# Reading an antibody interface on a leucine-rich repeat protein

The binder covers a surface made mostly of loops, together with a helical stretch near the target's C-terminus. Aspartates and glutamates are plentiful here, interspersed with tyrosines. The target is a leucine-rich repeat domain-containing protein from Ruminococcus, possibly just one domain of it, and the binder is an antibody Fv.

Target sequence: GIASGAFDGCTSLNSINIPDNIRIIEDYTFCDCTSLKQLFLSRNISHIYSRALENCTLLEKITIYDKIEYIADNAFEGCDKLTIYGIKGSYAEQYANEHNIPFEELDTIY

Starting design: VH: QVQLQQSGAELMNPGASVKISCKSTGYTFKQSILEWVKQRPGHGLEWMGEIEVVIGRTNHNEKFKGKAIFTADASSNTAYMELSSLTSEDSAVYYCARYIGGPKTLKAYWGQGTLVTVSA VL: DVLMTQTPLSLPVSLGDQASISCRSSQTLLRSSGNNYLEWYLQKPGQSPKLLIYKASNRASGVPDRVSGSGSGTDFTLKISRVEAEDLGVYYCFQDLKYPYTFGGGTKLEIK

Here is the predicted structure of the unmutated complex.
Amino acid sequence: GIASGAFDGCTSLNSINIPDNIRIIEDYTFCDCTSLKQLFLSRNISHIYSRALENCTLLEKITIYDKIEYIADNAFEGCDKLTIYGIKGSYAEQYANEHNIPFEELDTIY
Amino acid sequence: QVQLQQSGAELMNPGASVKISCKSTGYTFKQSILEWVKQRPGHGLEWMGEIEVVIGRTNHNEKFKGKAIFTADASSNTAYMELSSLTSEDSAVYYCARYIGGPKTLKAYWGQGTLVTVSA
Amino acid sequence: DVLMTQTPLSLPVSLGDQASISCRSSQTLLRSSGNNYLEWYLQKPGQSPKLLIYKASNRASGVPDRVSGSGSGTDFTLKISRVEAEDLGVYYCFQDLKYPYTFGGGTKLEIK
Repeated sequence: GIASGAFDGCTSLNSINIPDNIRIIEDYTFCDCTSLKQLFLSRNISHIYSRALENCTLLEKITIYDKIEYIADNAFEGCDKLTIYGIKGSYAEQYANEHNIPFEELDTIY
Repeated sequence: QVQLQQSGAELMNPGASVKISCKSTGYTFKQSILEWVKQRPGHGLEWMGEIEVVIGRTNHNEKFKGKAIFTADASSNTAYMELSSLTSEDSAVYYCARYIGGPKTLKAYWGQGTLVTVSA
Repeated sequence: DVLMTQTPLSLPVSLGDQASISCRSSQTLLRSSGNNYLEWYLQKPGQSPKLLIYKASNRASGVPDRVSGSGSGTDFTLKISRVEAEDLGVYYCFQDLKYPYTFGGGTKLEIK
């Protein structure tokens, strides 16, 4: 996995792809990445821990697939522009609704 | 709507153990980070620690490490705190709390508190 | 541990007065993003604490405009522009930046 806080406070980071072998986004990994516009999770991500993407104020989209098992309550706190994309009826949709985050169903092409 | 319902008041002998429950309704409990807070009579609030319910990971205020054990049962939507080797210093109201954050909002949900009284 | 010091310990007011409560932390609560990890709570007698302010200046849902937070770094202030009976109780500041999370000692807002 990516170590806790690996990119914590990286205010210049614009975009990153998470490798397919990574299953866990650890605590604070992208906390305060205030320039992050694109984060591409693999289909294998199962856990997103505390404050992992807190204050990613420019992040507009995150796609969360069906292997997701846990997203901390505060993982997306302060992501002012975020929409979660996922499978209708999935954990990702339930999470989005409970945390008042807009949700969009994935296009079938993806 | 989210509600946290705690177990009822406990009167305990010194040296005993007590287990306090905090049951969540209204939201999926397994997403929760549950906070535990102590308030002695005439004193302020004191953060005891927290548990990430689905994975069982805990963070303790060092003061309470060895005193308090946090557990949870996601199937029953209930978190637990066990206090051991009770003394008069453990007489307090204990709260559980959960926070749910969104883009421009934060909601805090607190249980009603559980009074533990340790007899002299 | 981050020590949180509140002043005053007791704040007697008349209804309609402005009230101001200070919280000082022993370490900065400000992150590079510009966010301060400081919350304010009100606890009325016999009740659980209620969140009023998060990230130093944001009002929680349902909190009236007369309640506001300000400050940065190590010095924070809660203000109530026109105290009403529902504002009476004990106010606590709280930091959630560094483990262990810590509360201030409390400020009792009460009628003169």

All structures and outcomes here are computed predictions, not laboratory measurements. Numbering runs sequentially along each chain. Binder residues carry the label VH or VL, and unlabelled residues belong to the target. Each trial modifies the baseline, the best design so far, and is compared with it.

## Trial 1

VL Ser33 in CDR-L1 hydrogen-bonds to Asp32, and VL Lys55 in CDR-L2 forms salt bridges with Glu54 and Glu77. What happens with VL p.Ser33Leu and VL p.Lys55Trp together?

Result: The pair is predicted to impair binding severely, and no reliable pose emerges. Both substitutions take polar partners away from carboxylates, a plausible cost, though their shares cannot be separated.

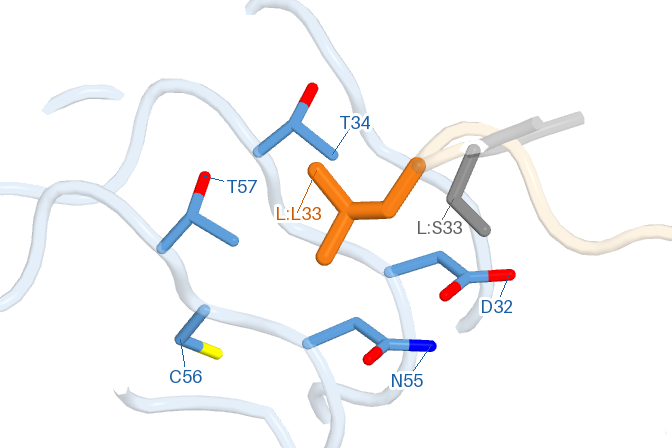
VL p.Ser33Leu is shown near Asp32 and Asn55, with the old side chain gray, the new one orange and target residues blue. Throughout, dashed lines are the polar contacts of just the one model drawn; some don't hold up in repeat predictions, and the text doesn't count them.

## Trial 2

VH Ser32 in CDR-H1 only grazes Tyr70 and Asp73. How does VH p.Ser32Lys fare?

Result: It is predicted to impair binding greatly, leaving the pose uncertain. Lysine could in principle pair with an aspartate, but this position may lack room for its long side chain.

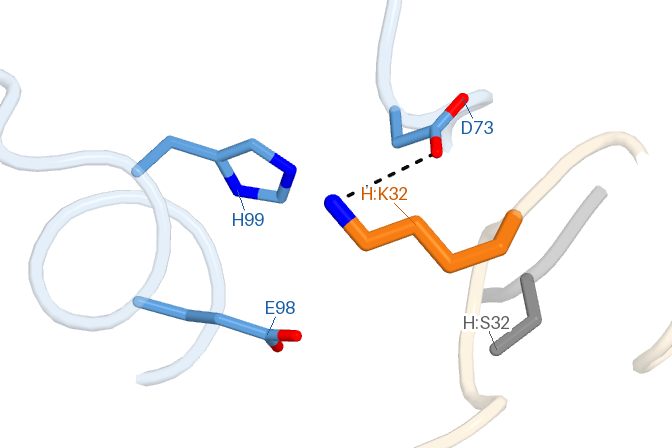
VH p.Ser32Lys is shown with Asp73, Glu98 and His99.

## Trial 3

VL Tyr37 in CDR-L1 rests against Arg51 and Glu54 and hydrogen-bonds to Glu54 and Asn55. What does VL p.Tyr37Leu do?

Result: The change is predicted to impair binding, and the Fv cannot be placed with confidence. Leucine has neither the flat ring nor the hydroxyl, and this polar patch probably uses both.

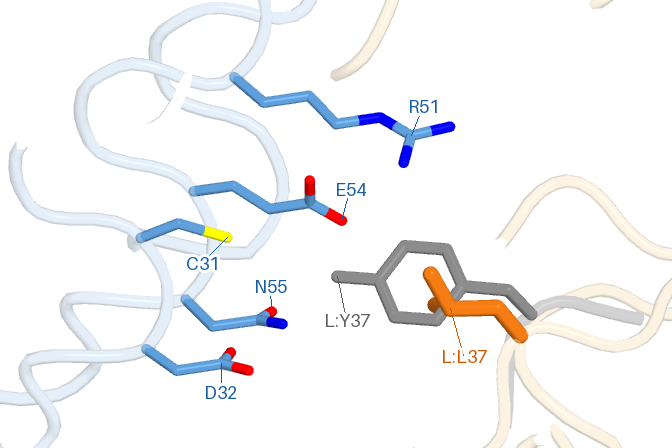
VL p.Tyr37Leu is shown with Arg51, Glu54 and Asn55.

## Trial 4

VH Gly102 in CDR-H3 makes faint contact with Glu77, Gly78 and His99. What follows from VH p.Gly102His?

Result: Histidine is predicted to impair binding sharply, with no dependable pose. Its ring may be too bulky where the loop approaches the target.

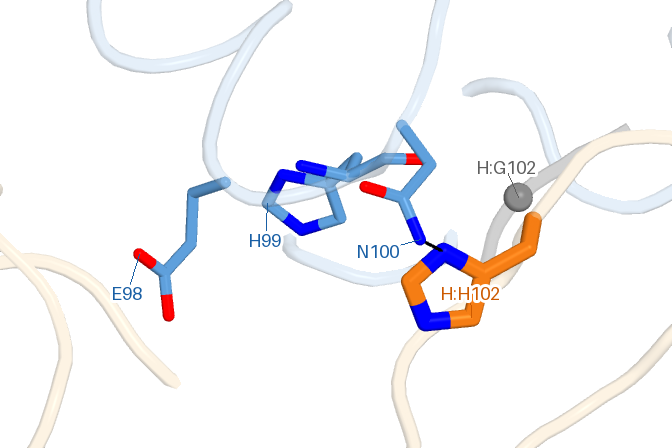
VH p.Gly102His is shown with Glu98, His99 and Asn100.

## Trial 5

VL Arg31 in CDR-L1 forms salt bridges with Asp8 and Asp32. What is the effect of VL p.Arg31Lys?

Result: Although it preserves the charge, the substitution is predicted to impair binding greatly, and the pose becomes unreliable. Arginine's broad guanidinium group can probably span two carboxylates in a way that lysine's single amine cannot.

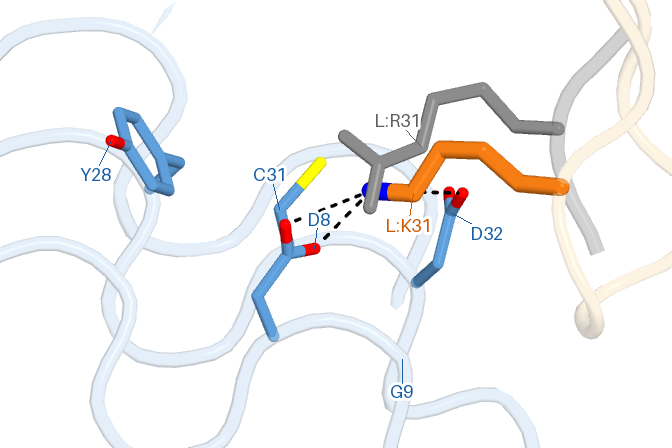
VL p.Arg31Lys is shown with Asp8 and Asp32.

## Trial 6

VH Gly101 in CDR-H3 brushes Asp73 and His99. How does VH p.Gly101Ala compare?

Result: One added methyl group is predicted to improve binding greatly, and this design becomes the baseline. VH Ala101 packs against Glu77. Elsewhere, VH Lys30 gains a hydrogen bond to the Glu69 backbone, while VH Gln31 trades packing on Tyr91 for hydrogen bonds to Tyr91 and Asp73. Alanine may fill a small gap and steady the loop, helping CDR-H1 settle too.

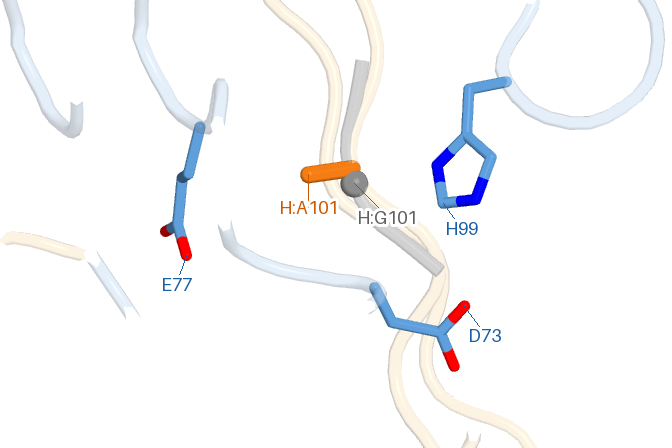
VH p.Gly101Ala is shown with Asp73, Glu77 and His99.

## Trial 7

In this baseline, VL Asn35 in CDR-L1 only lightly touches Asp32 and Asn55. What comes of VL p.Asn35Val?

Result: Valine is predicted to impair binding severely. It packs on Asn55, but VH Lys30 loses its contacts with Glu69 and Tyr91, and VH Gln31 its hydrogen bond to Asp73. The local contacts do not explain these distant losses, though a branched side chain might reshape the loop.

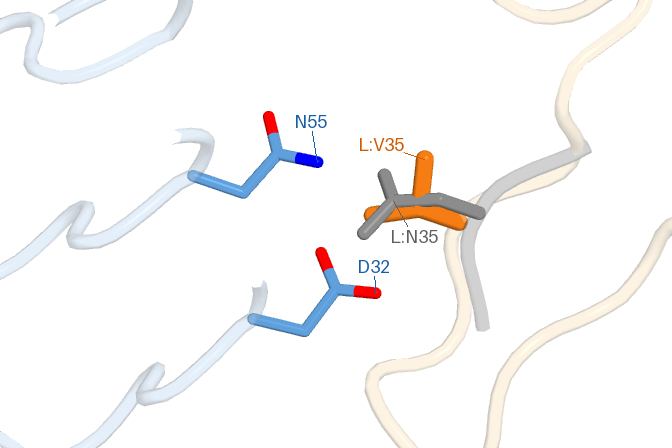
VL p.Asn35Val is shown with Asp32 and Asn55.

## Trial 8

VH Thr28 in CDR-H1 hydrogen-bonds to Gln94 and Glu98 on the helix, also reaching Glu98 through its backbone. What does VH p.Thr28Leu bring?

Result: It is predicted to impair binding. VH Leu28 merely packs against Glu98, and the bond from VH Lys30 to the Glu69 backbone disappears. Nonpolar contact seems a poor replacement for hydrogen bonds here.

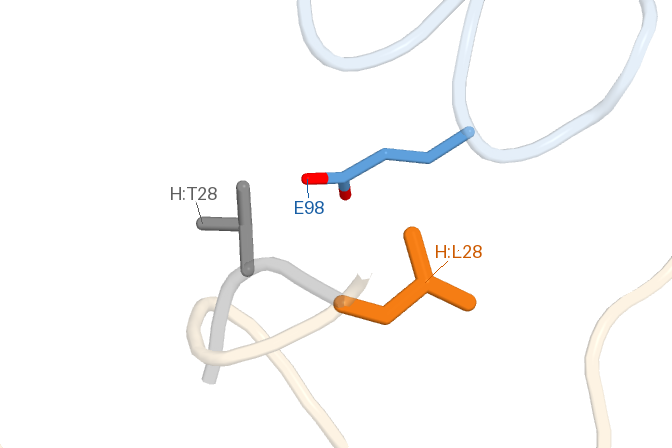
VH p.Thr28Leu is shown beside Glu98, with the old binder laid onto the new pose.

## Trial 9

VH Thr28 still bonds to Gln94 and Glu98, while VH Ser32 just skims Asp73. How do VH p.Thr28Asn and VH p.Ser32Lys behave together?

Result: Together they are predicted to impair binding greatly, giving no trustworthy pose. The lysine does comparable harm alone in trial 2, so it may suffice here, and the asparagine cannot be judged.

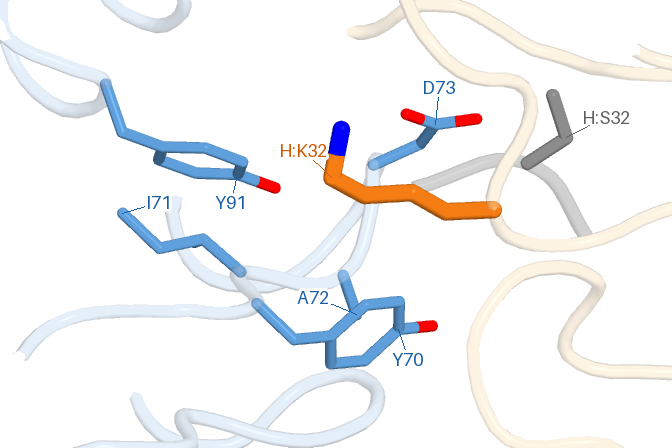
VH p.Ser32Lys is shown with Tyr70, Asp73 and Tyr91.

## Trial 10

In CDR-H2, VH Val54 packs against Tyr70 and VH Ile55 against Tyr49. What happens with VH p.Val54Phe and VH p.Ile55Leu?

Result: The pair is predicted to improve binding, and both substitutions enter the baseline. VH Phe54 reaches His47, Glu69 and Tyr70, while VH Leu55 touches both Tyr49 and Tyr70. VH Pro103 also gains packing on Asp80. Broader nonpolar coverage of this aromatic patch is the likely benefit, though neither change is tested alone.

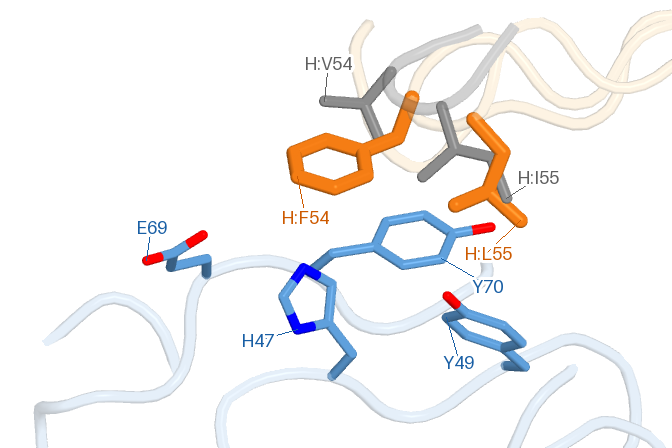
VH p.Val54Phe and VH p.Ile55Leu are shown with His47, Tyr49, Glu69 and Tyr70.

## Trial 11

VH Gln31 hydrogen-bonds to Asp73, Tyr91 and Glu98, packs on Tyr95 and shares a backbone bond with Asp73. VH Phe54 lies against His47, Glu69 and Tyr70. What do VH p.Gln31His and VH p.Phe54Tyr do?

Result: Predicted binding is essentially unchanged, so the baseline stays. VH His31 keeps the Tyr91 and backbone bonds and packs more widely, but loses the side-chain bonds to Asp73 and Glu98. VH Tyr54 bonds to Glu69 but leaves His47, and VH Glu52 gains a bond to Tyr70. Gains and losses may cancel.

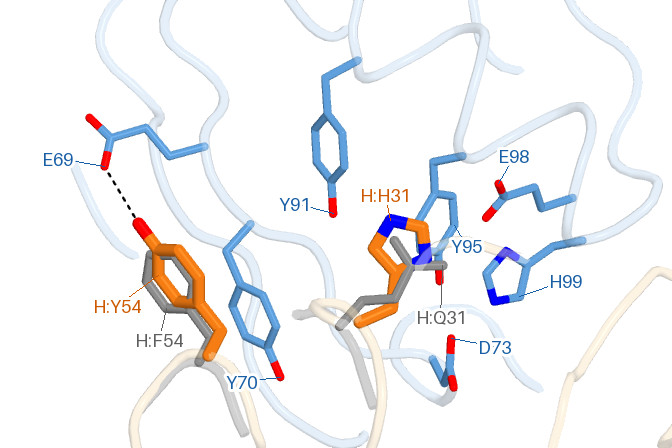
VH p.Gln31His and VH p.Phe54Tyr are shown with Glu69, Tyr70, Asp73, Tyr91 and Glu98.

## Trial 12

VH Ile100 in CDR-H3 packs against His99, and VL Tyr37 contacts Arg51, Glu54 and Asn55. What is the outcome of VH p.Ile100Thr with VL p.Tyr37Trp?

Result: This combination is predicted to impair binding severely, and the pose moves. VH Thr100 still touches His99, while VL Trp37 packs on Glu54 and Asn55 without hydrogen bonds. VL Asp96 loses its salt bridge to Arg51, and VH Leu55 leaves Tyr70. The missing tyrosine hydroxyl is a suspect, as in trial 3, but threonine may contribute.

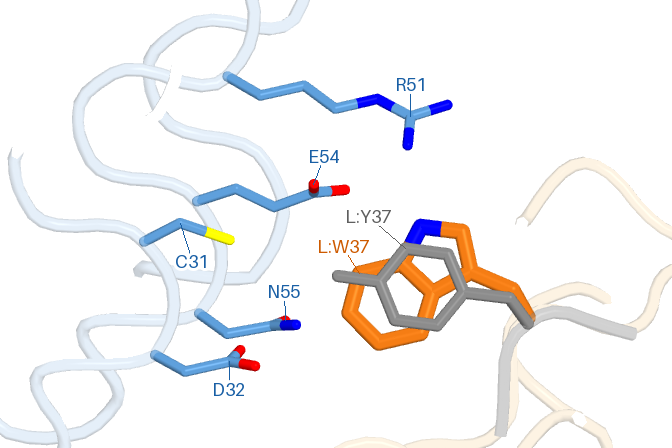
VL p.Tyr37Trp is shown with Arg51, Glu54 and Asn55.

## Trial 13

In CDR-H3, VH Gly102 now grazes Asp80 and His99, and VH Lys107 grazes Asn100. How do VH p.Gly102Ala and VH p.Lys107Tyr fare?

Result: They are predicted to improve binding, and both are carried forward. Each new residue still touches the target only lightly. However, VH Gln31 gains packing on Tyr70 and a hydrogen bond to His99, which also bonds to the VH Ala101 backbone. The benefit may be indirect, through loop shape, and cannot be assigned to either substitution.

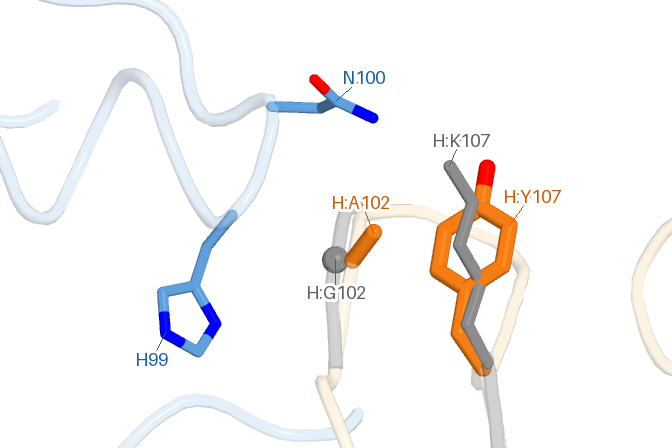
VH p.Gly102Ala and VH p.Lys107Tyr are shown with His99 and Asn100.

## Trial 14

VH Thr28 bonds to Gln94 and Glu98. VL Asp96 in CDR-L3 holds Arg51 through a salt bridge and a backbone hydrogen bond. What follows from VH p.Thr28His with VL p.Asp96Trp?

Result: The pair is predicted to impair binding greatly. VH His28 preserves the hydrogen bonds and adds packing, whereas VL Trp96 only rests against Arg51 and Glu54. VL Lys55 gains a bond to Asn55, but VH Lys30, VH Gln31 and VH Phe54 each lose a packing contact. The broken charge pair is the likelier cause, though it is not isolated.

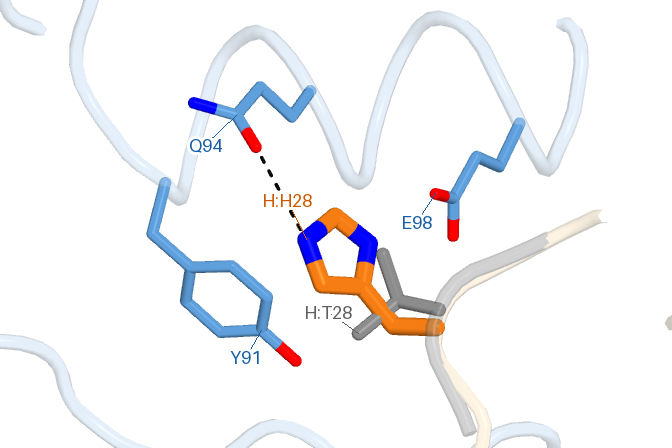
VH p.Thr28His is shown with Tyr91, Gln94 and Glu98.

## Trial 15

VH Gln31 now bonds to Asp73, Tyr91, Glu98 and His99, and VL Ser33 bonds to Asp32. What is the effect of VH p.Gln31His with VL p.Ser33Gly?

Result: The prediction for binding hardly moves, and the baseline is retained. VH His31 keeps its bonds to Tyr91, Glu98 and the Asp73 backbone, losing the other two. VL Gly33 bonds to Asn55 through its backbone, and VL Asn35 switches its bond from Asp32 to Asn55. CDR-L1 appears to compensate by finding another partner.

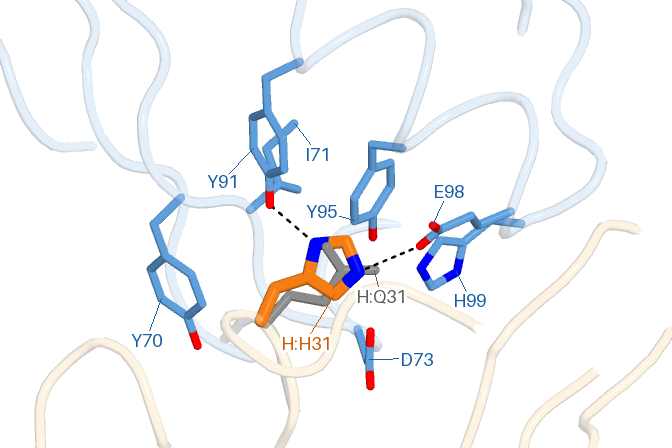
VH p.Gln31His is shown with Asp73, Tyr91, Glu98 and His99.

## Trial 16

VH Gln31 retains its hydrogen-bond network, and VL Arg31 bridges Asp8 and Asp32. What happens with VH p.Gln31Leu and VL p.Arg31Phe?

Result: These substitutions are predicted to impair binding severely, and no credible pose remains. Neither new side chain can supply the former polar bonds. Trial 5 suggests that losing the arginine could be enough, so leucine's share is unknown.

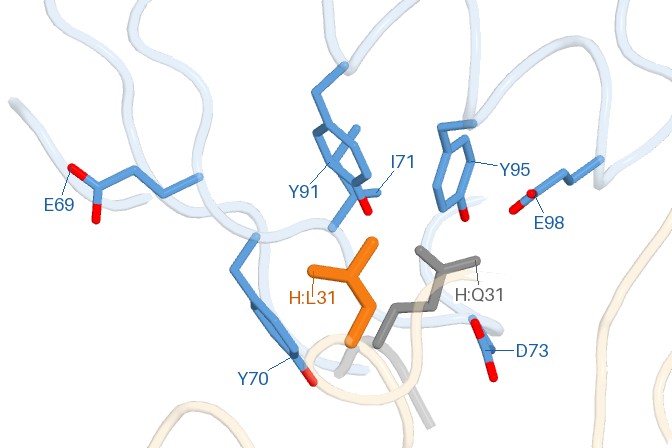
VH p.Gln31Leu is shown with Asp73, Tyr91 and Glu98.

## What the predictions favor

The best design is the baseline from trial 13, carrying VH p.Val54Phe, p.Ile55Leu, p.Gly101Ala, p.Gly102Ala and p.Lys107Tyr, with VL unchanged. It is predicted to bind far better than the start, and its modelled interface is confident.

Final design: VH: QVQLQQSGAELMNPGASVKISCKSTGYTFKQSILEWVKQRPGHGLEWMGEIEVFLGRTNHNEKFKGKAIFTADASSNTAYMELSSLTSEDSAVYYCARYIAAPKTLYAYWGQGTLVTVSA VL: DVLMTQTPLSLPVSLGDQASISCRSSQTLLRSSGNNYLEWYLQKPGQSPKLLIYKASNRASGVPDRVSGSGSGTDFTLKISRVEAEDLGVYYCFQDLKYPYTFGGGTKLEIK

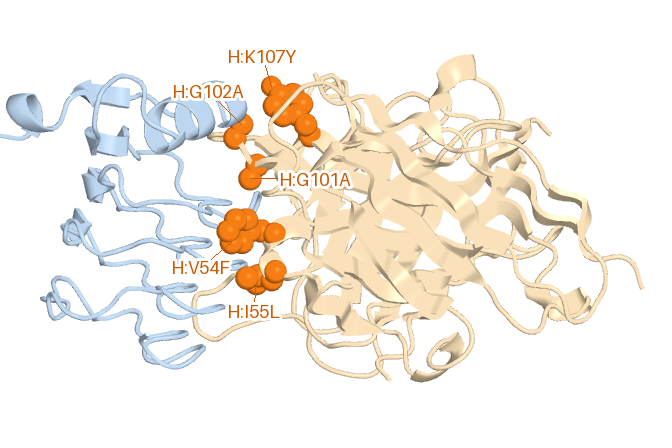
The whole final complex is shown with the target pale blue, the binder pale orange and side chains that differ from the start as orange spheres.

On the light chain, the predictions favor specific polar partners: VL Arg31 for Asp8 and Asp32, VL Tyr37 for Glu54 and Asn55, and VL Asn35 over valine. The salt bridges from VL Lys55 to Glu54 and Glu77, and from VL Asp96 to Arg51, also look worth keeping, although both are altered only in paired substitutions.

On the heavy chain, they favor hydrogen-bonding side chains at VH 28 and VH 31, facing the helix and Asp73, with histidine apparently tolerated at VH 31. The aromatic patch around Tyr49 and Tyr70 suits a ring at VH 54 paired with leucine at VH 55. CDR-H3 benefits from alanine at VH 101 and, as a pair, alanine at VH 102 and tyrosine at VH 107.

The changes to avoid are bulky additions such as lysine at VH 32 or histidine at VH 102, lysine in place of VL Arg31, and nonpolar replacements for side chains that bond to the target's charged groups.